# Reading the interface between a nanobody and YjbR

The target was a YjbR protein from Hyphomicrobiales, possibly a single domain of it. The site lay mostly on helices, where a hydrophobic patch was bordered by acidic side chains and a few arginines.

Target sequence: MATSPDDLRRIFLALPGVAESTHHGTMSFMVAKRFLGRIRDEDTVFALRCELDERDFLIEIEPEAFFTTDHYRGYPYVLIRLAAIDAERMAPLVERAWRMAAPKRLIASYDQARAAEG

Starting nanobody (VHH): DVQLVESGGGLVQAGGSLRLSCAASGFTISDYSMYWGRQAPGKGREWVSGISAGSGLIAYAKSVKGRFTISRDNAKNTLYLQMNNLKPEDTALYYCARYDSRLRRVAYWGQGTQVTVSS

The two are predicted to dock like this:
């Protein structure tokens, strides 16, 4: 029922162009030098890039898993309690974050490859 | 004119299933975040499920997770809520709603469809 750091690596690194990095001494992920998110609070919280209206949506529906703080007010990130969300639910959130930050040609290539498979 | 019309409610025994529909007009449903909410007699409103614009991000309230499924059919411009393993505490007026990005809140909703679950 929880998402682990190993789950995060598997999910993030499966997306084209994603690289693991260190941000404030913690595991983080980037695509094309743009920040996607990082682990926080002794591996209990993940800060993930997220559109503000989608953040509002997630918090409204699932406040046990999703939240924000004054630090993130106005910044496009949602805070996720990793104990409250499993990897299956985490994966589409990570892909959405990737689509926000990845170069358009990379997204188009990814979508084209998936359409050819299906 | 934005219009949301719910249907599919009714009386059902505990353990049963219902599928609610929300027919949308005046806008393209896939362009907006859409919600199902409910209100039981003597209780406040609560959101039970939502689906984000375009991306297909889906969320469920803890009380319905694993029992309810939100979906939409873009060709029919219709939002659905499949409700399985219904319980008496699911008895409520169910309504669909559309998020307004400018106001950063839900600003459009239908009149609702009643779901009554007998024990």
């Amino acid at each position: 029922m929880a998402t682990s750091p190993d789950d995060l690596r598997r999910i993030f690194l499966a997306l084209p162009g994603v690289a693991e990095s260190t941000h404030h001494g913690t595991m983080s992920f980037m695509v094309a030098k743009r920040f996607l998110g990082r682990i926080r609070d002794e591996d209990t919280v993940f800060a993930l890039r997220c559109e503000l209206d989608e953040r509002d949506f997630l918090i409204e529906i699932e406040p046990e898993a999703f939240f924000t703080t004054d630090h993130y007010r106005g910044y496009p990130y949602v805070l996720i309690r990793l104990a409250a969300i499993d990897a299956e639910r985490m994966a589409p959130l990570v892909e959405r974050a990737w689509r926000m930050a990845a170069p358009k040609r990379l997204i188009a290539s990814y979508d084209q490859a998936r359409a050819a498979e299906g | 004119d934005v219009q949301l019309v719910e249907s599919g409610g009714g009386l059902v025994q505990a353990g049963g299933s219902l599928r609610l529909s929300c027919a949308a007009s005046g806008f393209t449903i896939s362009d907006y975040s859409m919600y199902w909410g409910r209100q039981a007699p003597g209780k406040g409103r609560e959101w039970v499920s939502g689906i984000s614009a375009g991306s297909g991000l889906i969320a469920y309230a803890k009380s319905v997770k694993g029992r309810f499924t939100i979906s939409r059919d873009n060709a029919k411009n219709t939002l659905y809520l499949q409700m399985n393993n219904l319980k008496p505490e699911d008895t409520a007026l169910y309504y669909c709603a559309r998020y307004d990005s400018r106001l950063r809140r839900v600003a459009y909703w239908g009149q609702g469809t009643q779901v009554t679950v007998s024990s």

Residues are numbered sequentially along each chain, not by an antibody scheme. All structures and binding effects were computed rather than measured, and may be mistaken.

At the start, binder Tyr35 and Ala59 lay against target Phe57 and Ile61, while the binder's CDR3 loop faced target Asp53 and Asp56. Each variant was made from the current lead, the best design up to that point, and compared with it.

## CDR1, the base of CDR2 and the acidic edge

M34V, in CDR1, was flagged by the prediction as probably looser than the current lead. Binder Met34 had no steady contact with the target, yet with valine the complex could not be modelled reliably. This position usually points into a nanobody's core, so a shorter, branched side chain may have supported the loop less well. Met34 stayed.

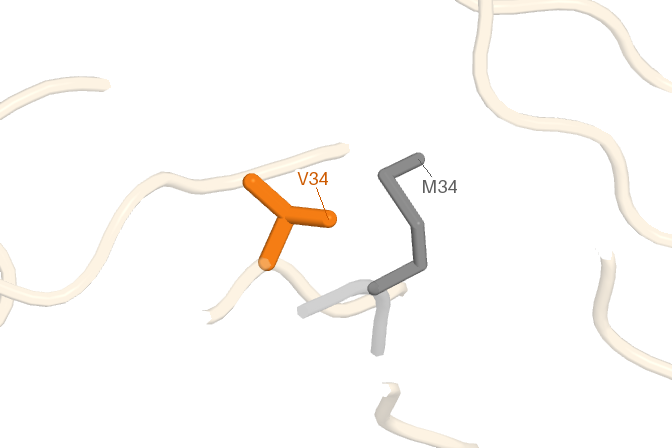
M34V is shown with the old side chain in gray and the new in orange, with no target residue (blue in other close-ups) near enough to be drawn. Dashes in these pictures mark polar contacts in a single prediction; the discussion ignores those that don't recur across predictions.

Predicted affinity after S101R, in CDR3, was about unchanged. Binder Ser101 had only grazed target Asp53, whereas arginine formed a salt bridge with it. An exposed ion pair must pay for displacing water and restraining a flexible side chain, and those costs may have cancelled the attraction. The mutation was not kept.

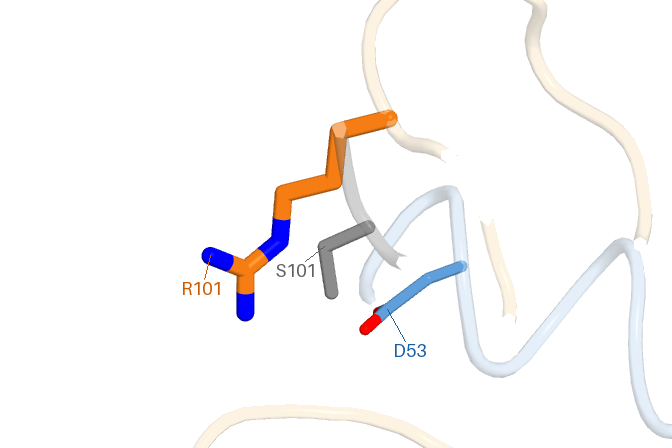
S101R is shown beside target Asp53.

Following G50N, at the base of CDR2, the complex was predicted to be less stable. Binder Gly50 had made glancing contact with target Phe57 and Ile61, and the asparagine variant had no dependable binding geometry. There was probably little room for a side chain beside this hydrophobic pair, and glycine remained.

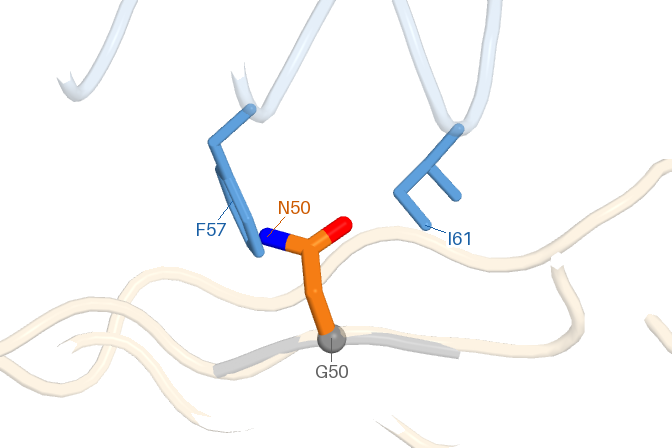
G50N is laid onto the earlier design's pose, with target Phe57 and Ile61.

As I read the prediction, G50A was a loss for binding. Adding just a methyl group near target Phe57 and Ile61 again left the binder's placement uncertain. Polarity therefore could not explain both results at this position, which more likely needed glycine's small size or backbone freedom. The starting design remained the current lead.

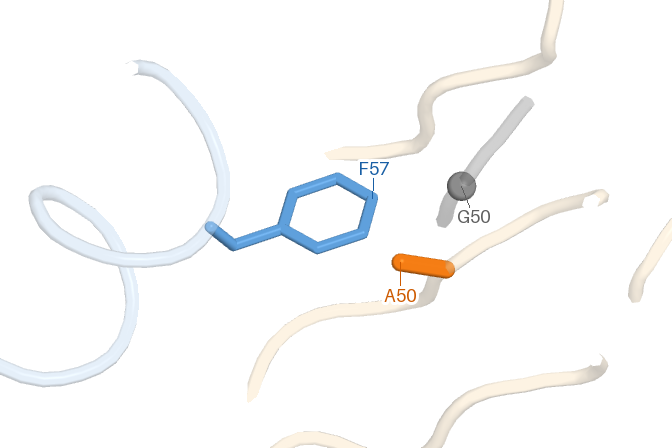
G50A is shown beside target Phe57.

Once S101K was made, the binder was expected to grip the target more tightly, and this variant became the current lead. Lysine turned serine's faint contact with target Asp53 into a salt bridge. Arginine had formed that bridge too, so the contacts alone did not explain the difference. Lysine's compact charged tip may have fitted this acidic edge at lower cost.

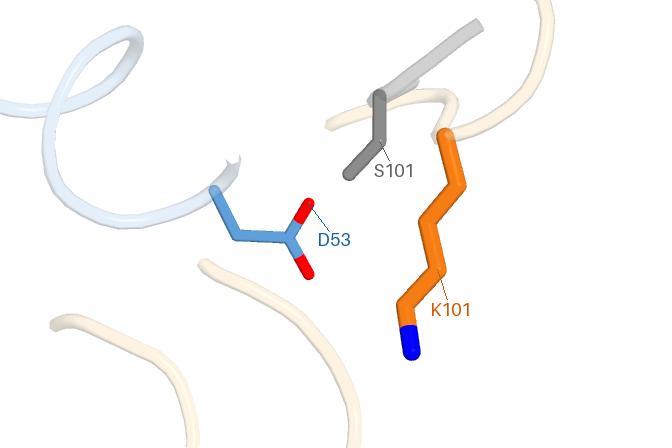
S101K is shown with target Asp53, with the old binder laid onto the new pose.

## The hydrophobic patch and its flank

Relative to the current lead, L57V in CDR2 was predicted to strongly disfavor complex formation. Binder Leu57 had rested against target Glu54, Phe57, Leu58 and Arg96, but no convincing arrangement emerged with valine. Valine is shorter and branches at its beta carbon, next to the backbone, and this variant alone could not separate those effects. Leucine was retained.

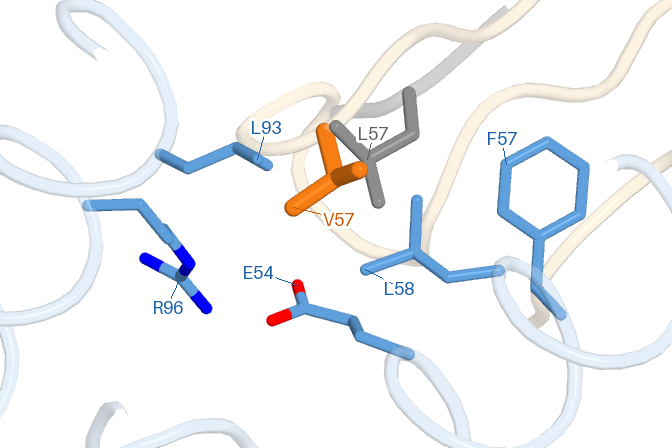
L57V is shown among target Glu54, Phe57, Leu58, Leu93 and Arg96.

Y35L, in CDR1, was flagged by the prediction as probably tighter and was carried forward. Binder Tyr35 had spanned target Phe57, Glu60 and Ile61, whereas leucine touched only Ile61. Elsewhere, binder Lys65 gained salt bridges with target Glu62 and Glu64, though it also approached the like-charged target Arg89. Binder Leu57 and Ala59 lost contact with target Phe57, as did binder Tyr99 with target Asp56. A smaller nonpolar side chain may have let the surfaces settle together more comfortably.

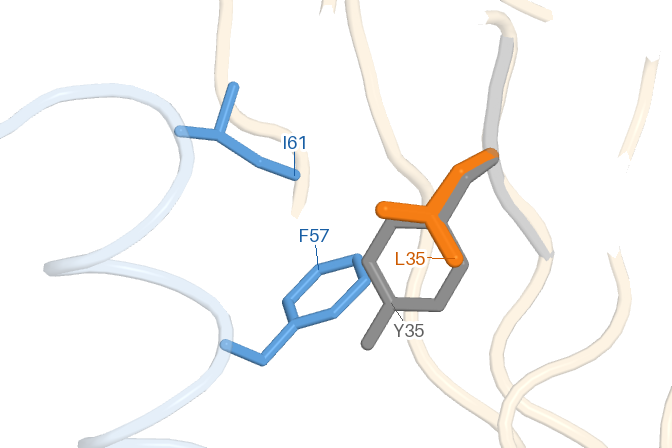
Y35L is shown with target Phe57 and Ile61, with the old binder laid onto the new pose.

Computed affinity after L57I was reduced. Isoleucine kept leucine's contacts with target Glu54, Leu93 and Arg96 and added Leu58, but the binder shifted. Its Trp47 traded packing on target Glu60 for Ile61 and Glu62, with a hydrogen bond to the Ile61 backbone. Binder Ala59 left target Ile61, and binder Lys65 lost its bridge to target Glu62. Since isoleucine matches leucine in size, the beta branching shared with valine was the likelier problem. Leu57 stayed.

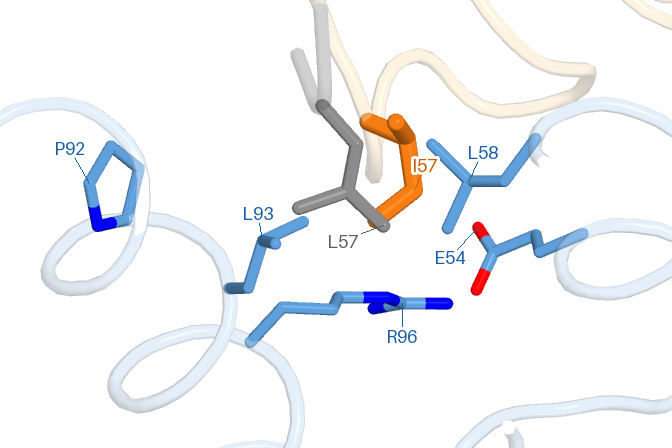
L57I is shown among target Glu54, Leu58, Pro92, Leu93 and Arg96.

Following L35I, the modelled complex was less stable. The side chain now met target Phe57 instead of Ile61. Binder Trp47 moved its packing from target Glu60 to Ile61, and binder Tyr99 reached target Asp56 and Phe57, but binder Ala59 and Lys65 lost their respective contacts with target Ile61 and Glu62. Shape apparently mattered here beyond hydrophobicity, and Leu35 was kept.

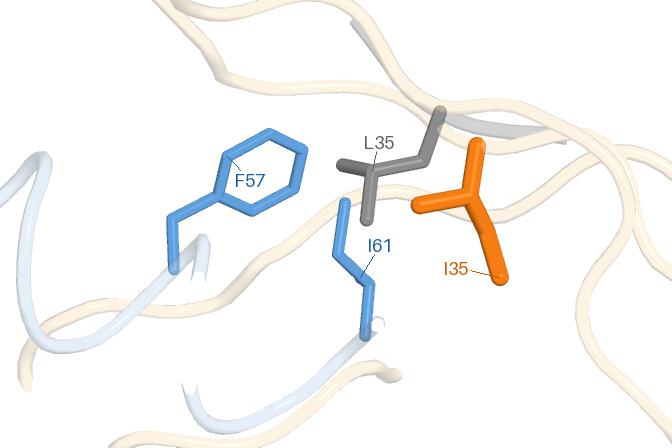
L35I is shown with target Phe57 and Ile61.

## Around the rim of the site

On my reading, R104Y in CDR3 was a non-event for predicted binding, and it was not adopted. Tyrosine preserved arginine's packing against target Leu52 but gave up the salt bridge with target Asp56. Binder Ser33 and Ser52 gained hydrogen bonds to target Asp53 and Glu54 respectively, and binder Ala59 regained target Phe57, while binder Lys65 lost its bridge to target Glu64. These exchanges may have balanced out.

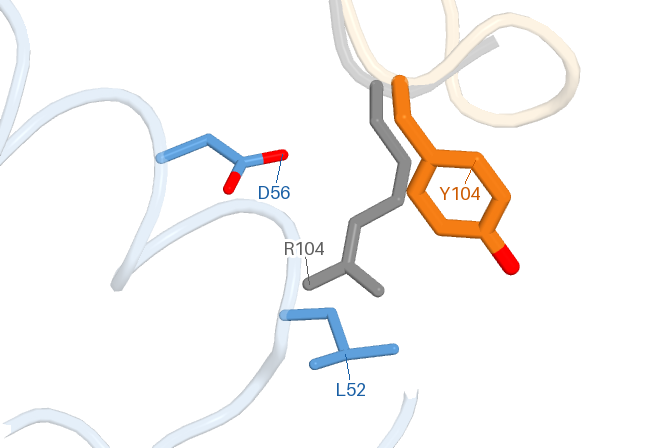
R104Y is shown with target Leu52 and Asp56, with the old binder laid onto the new pose.

With A59E in CDR2, the binder was expected to hold the target far more loosely than the current lead did. Binder Ala59 had sat against target Ile61, and the glutamate variant could not be placed with confidence. A larger, negative side chain probably suited neither that nonpolar contact nor the nearby target Glu62. Alanine remained.

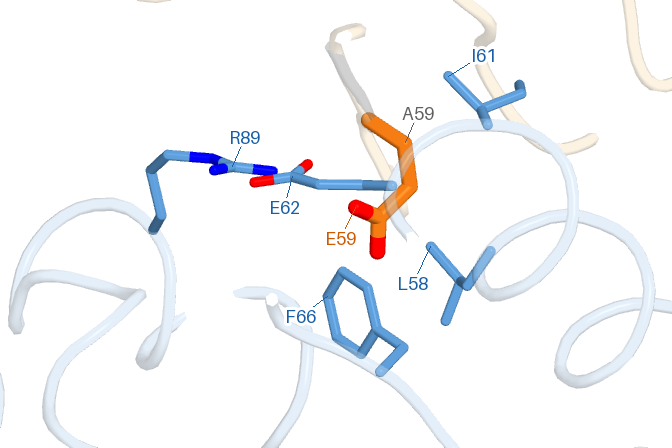
A59E is laid onto the earlier design's pose, with target Leu58, Ile61, Glu62, Phe66 and Arg89.

Relative to the current lead, L57G seemed to leave predicted complex formation unaffected. Leucine's packing against target Glu54, Leu93 and Arg96 dwindled to a light touch on Leu58 and Leu93, and binder Lys65 lost its bridge to target Glu64. If the whole side chain was dispensable, lost bulk was unlikely to explain the valine result. Beta branching may instead have strained or crowded the loop. The current lead kept leucine.

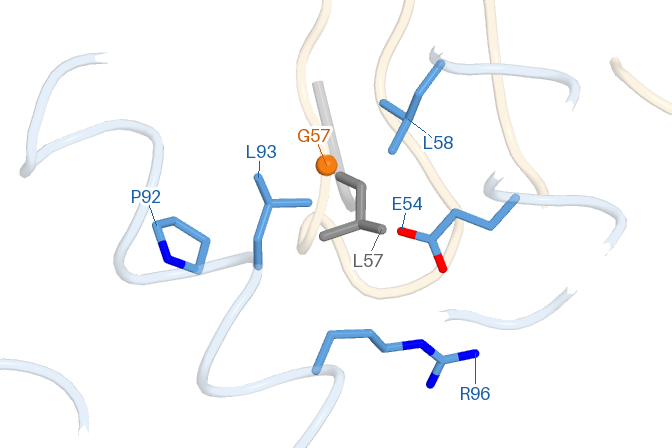
L57G is shown among target Glu54, Leu58, Pro92, Leu93 and Arg96.

## Along the helix from target Asp53 to Glu60

Y99M, in CDR3, was flagged by the prediction as probably tighter and became the current lead. Binder Tyr99 had leaned on target Asp53, whereas methionine lay along Asp56, Phe57 and Glu60. The binder shifted, with Trp47 gaining a hydrogen bond to target Glu60 and packing against target Ile61, and binder Leu57 returning to target Phe57. Binder Lys65 lost its bridges to target Glu62 and Glu64 but moved clear of target Arg89. Flexible, nonpolar methionine plausibly followed the helix surface better than a rigid ring.

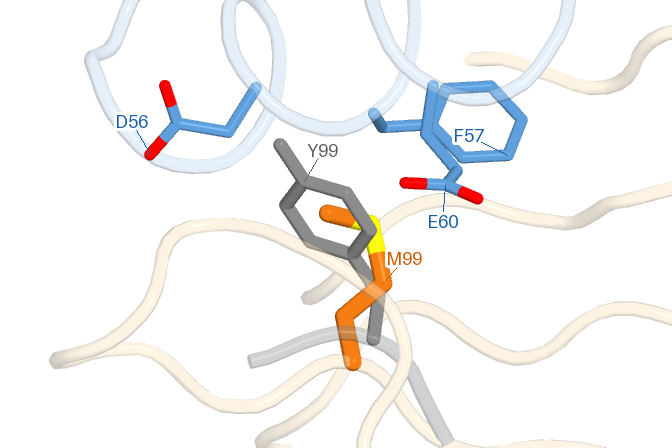
Y99M is shown with target Asp56, Phe57 and Glu60, with the old binder laid onto the new pose.

Predicted affinity after V106R, also in CDR3, was sharply reduced. Binder Val106 had nestled against target Glu60, and arginine yielded no reliable model of the complex. Although the charges were complementary, the long side chain may have lacked room to form an ion pair. Valine stayed.

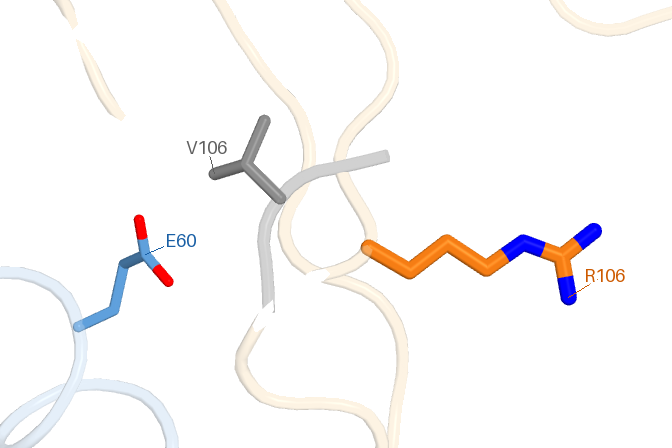
V106R is laid onto the earlier design's pose, with target Glu60.

Following S52L, in CDR2, the complex was computed to be less stable. Binder Ser52 had contacted target Phe57, and leucine extended that contact to Asp53 and Glu54. However, binder Leu57 lost its packing on target Phe57, Leu58 and Leu93. Because glycine had earlier been tolerated at binder position 57, that loss may have signalled wider crowding of the loop. Serine was retained.

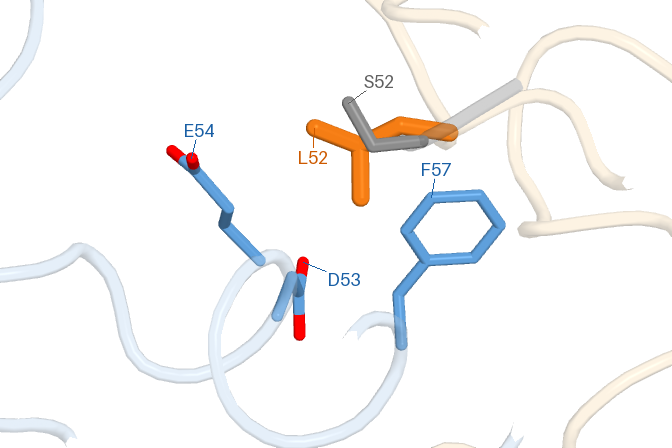
S52L is shown with target Asp53, Glu54 and Phe57.

As I saw it, R105K in CDR3 made no real difference to predicted binding. Arginine and lysine both merely brushed target Glu60, so exchanging one positive side chain for another presumably disturbed little. The mutation was not carried forward.

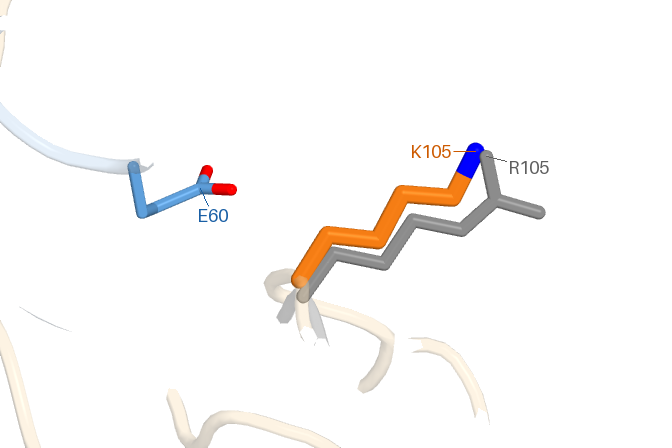
R105K is shown beside target Glu60.

## The interface as a whole

The best design combined S101K, Y35L and Y99M. It was predicted to bind far better than the start, with moderate confidence in the modelled interface.

Final sequence: DVQLVESGGGLVQAGGSLRLSCAASGFTISDYSMLWGRQAPGKGREWVSGISAGSGLIAYAKSVKGRFTISRDNAKNTLYLQMNNLKPEDTALYYCARMDKRLRRVAYWGQGTQVTVSS

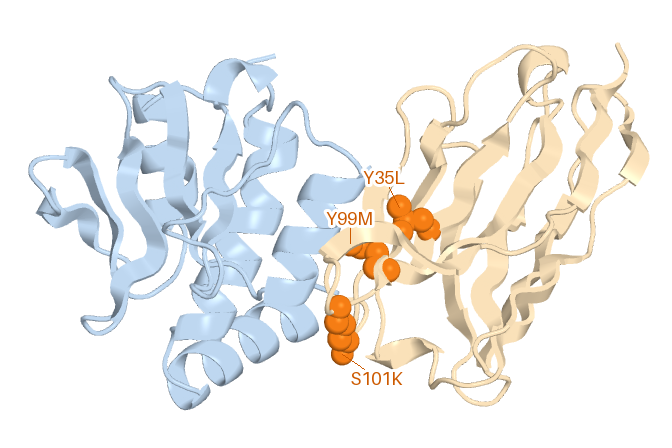
The final complex is shown with the target in pale blue, the binder in pale orange and the Y35L, Y99M and S101K side chains as orange spheres.

The predictions favored a binder that covered target Phe57 and Ile61 with well-fitted nonpolar side chains. Leucine was preferred to tyrosine or isoleucine at binder position 35, and methionine to tyrosine at 99, with framework Trp47 alongside contacting target Glu60 and Ile61. At the acidic edge, they favored lysine at binder position 101 opposite target Asp53, where arginine brought no clear gain.

Around these contacts, the predictions favored keeping binder Gly50, Ser52, Ala59 and Val106 small, and leaving Met34 in place. Binder position 57 accepted leucine or glycine, 104 arginine or tyrosine, and 105 arginine or lysine. The changes to avoid for predicted binding were beta branching at 57, added bulk at 50 or 52, and long charged side chains at 59 or 106, even with an opposite charge nearby on the target.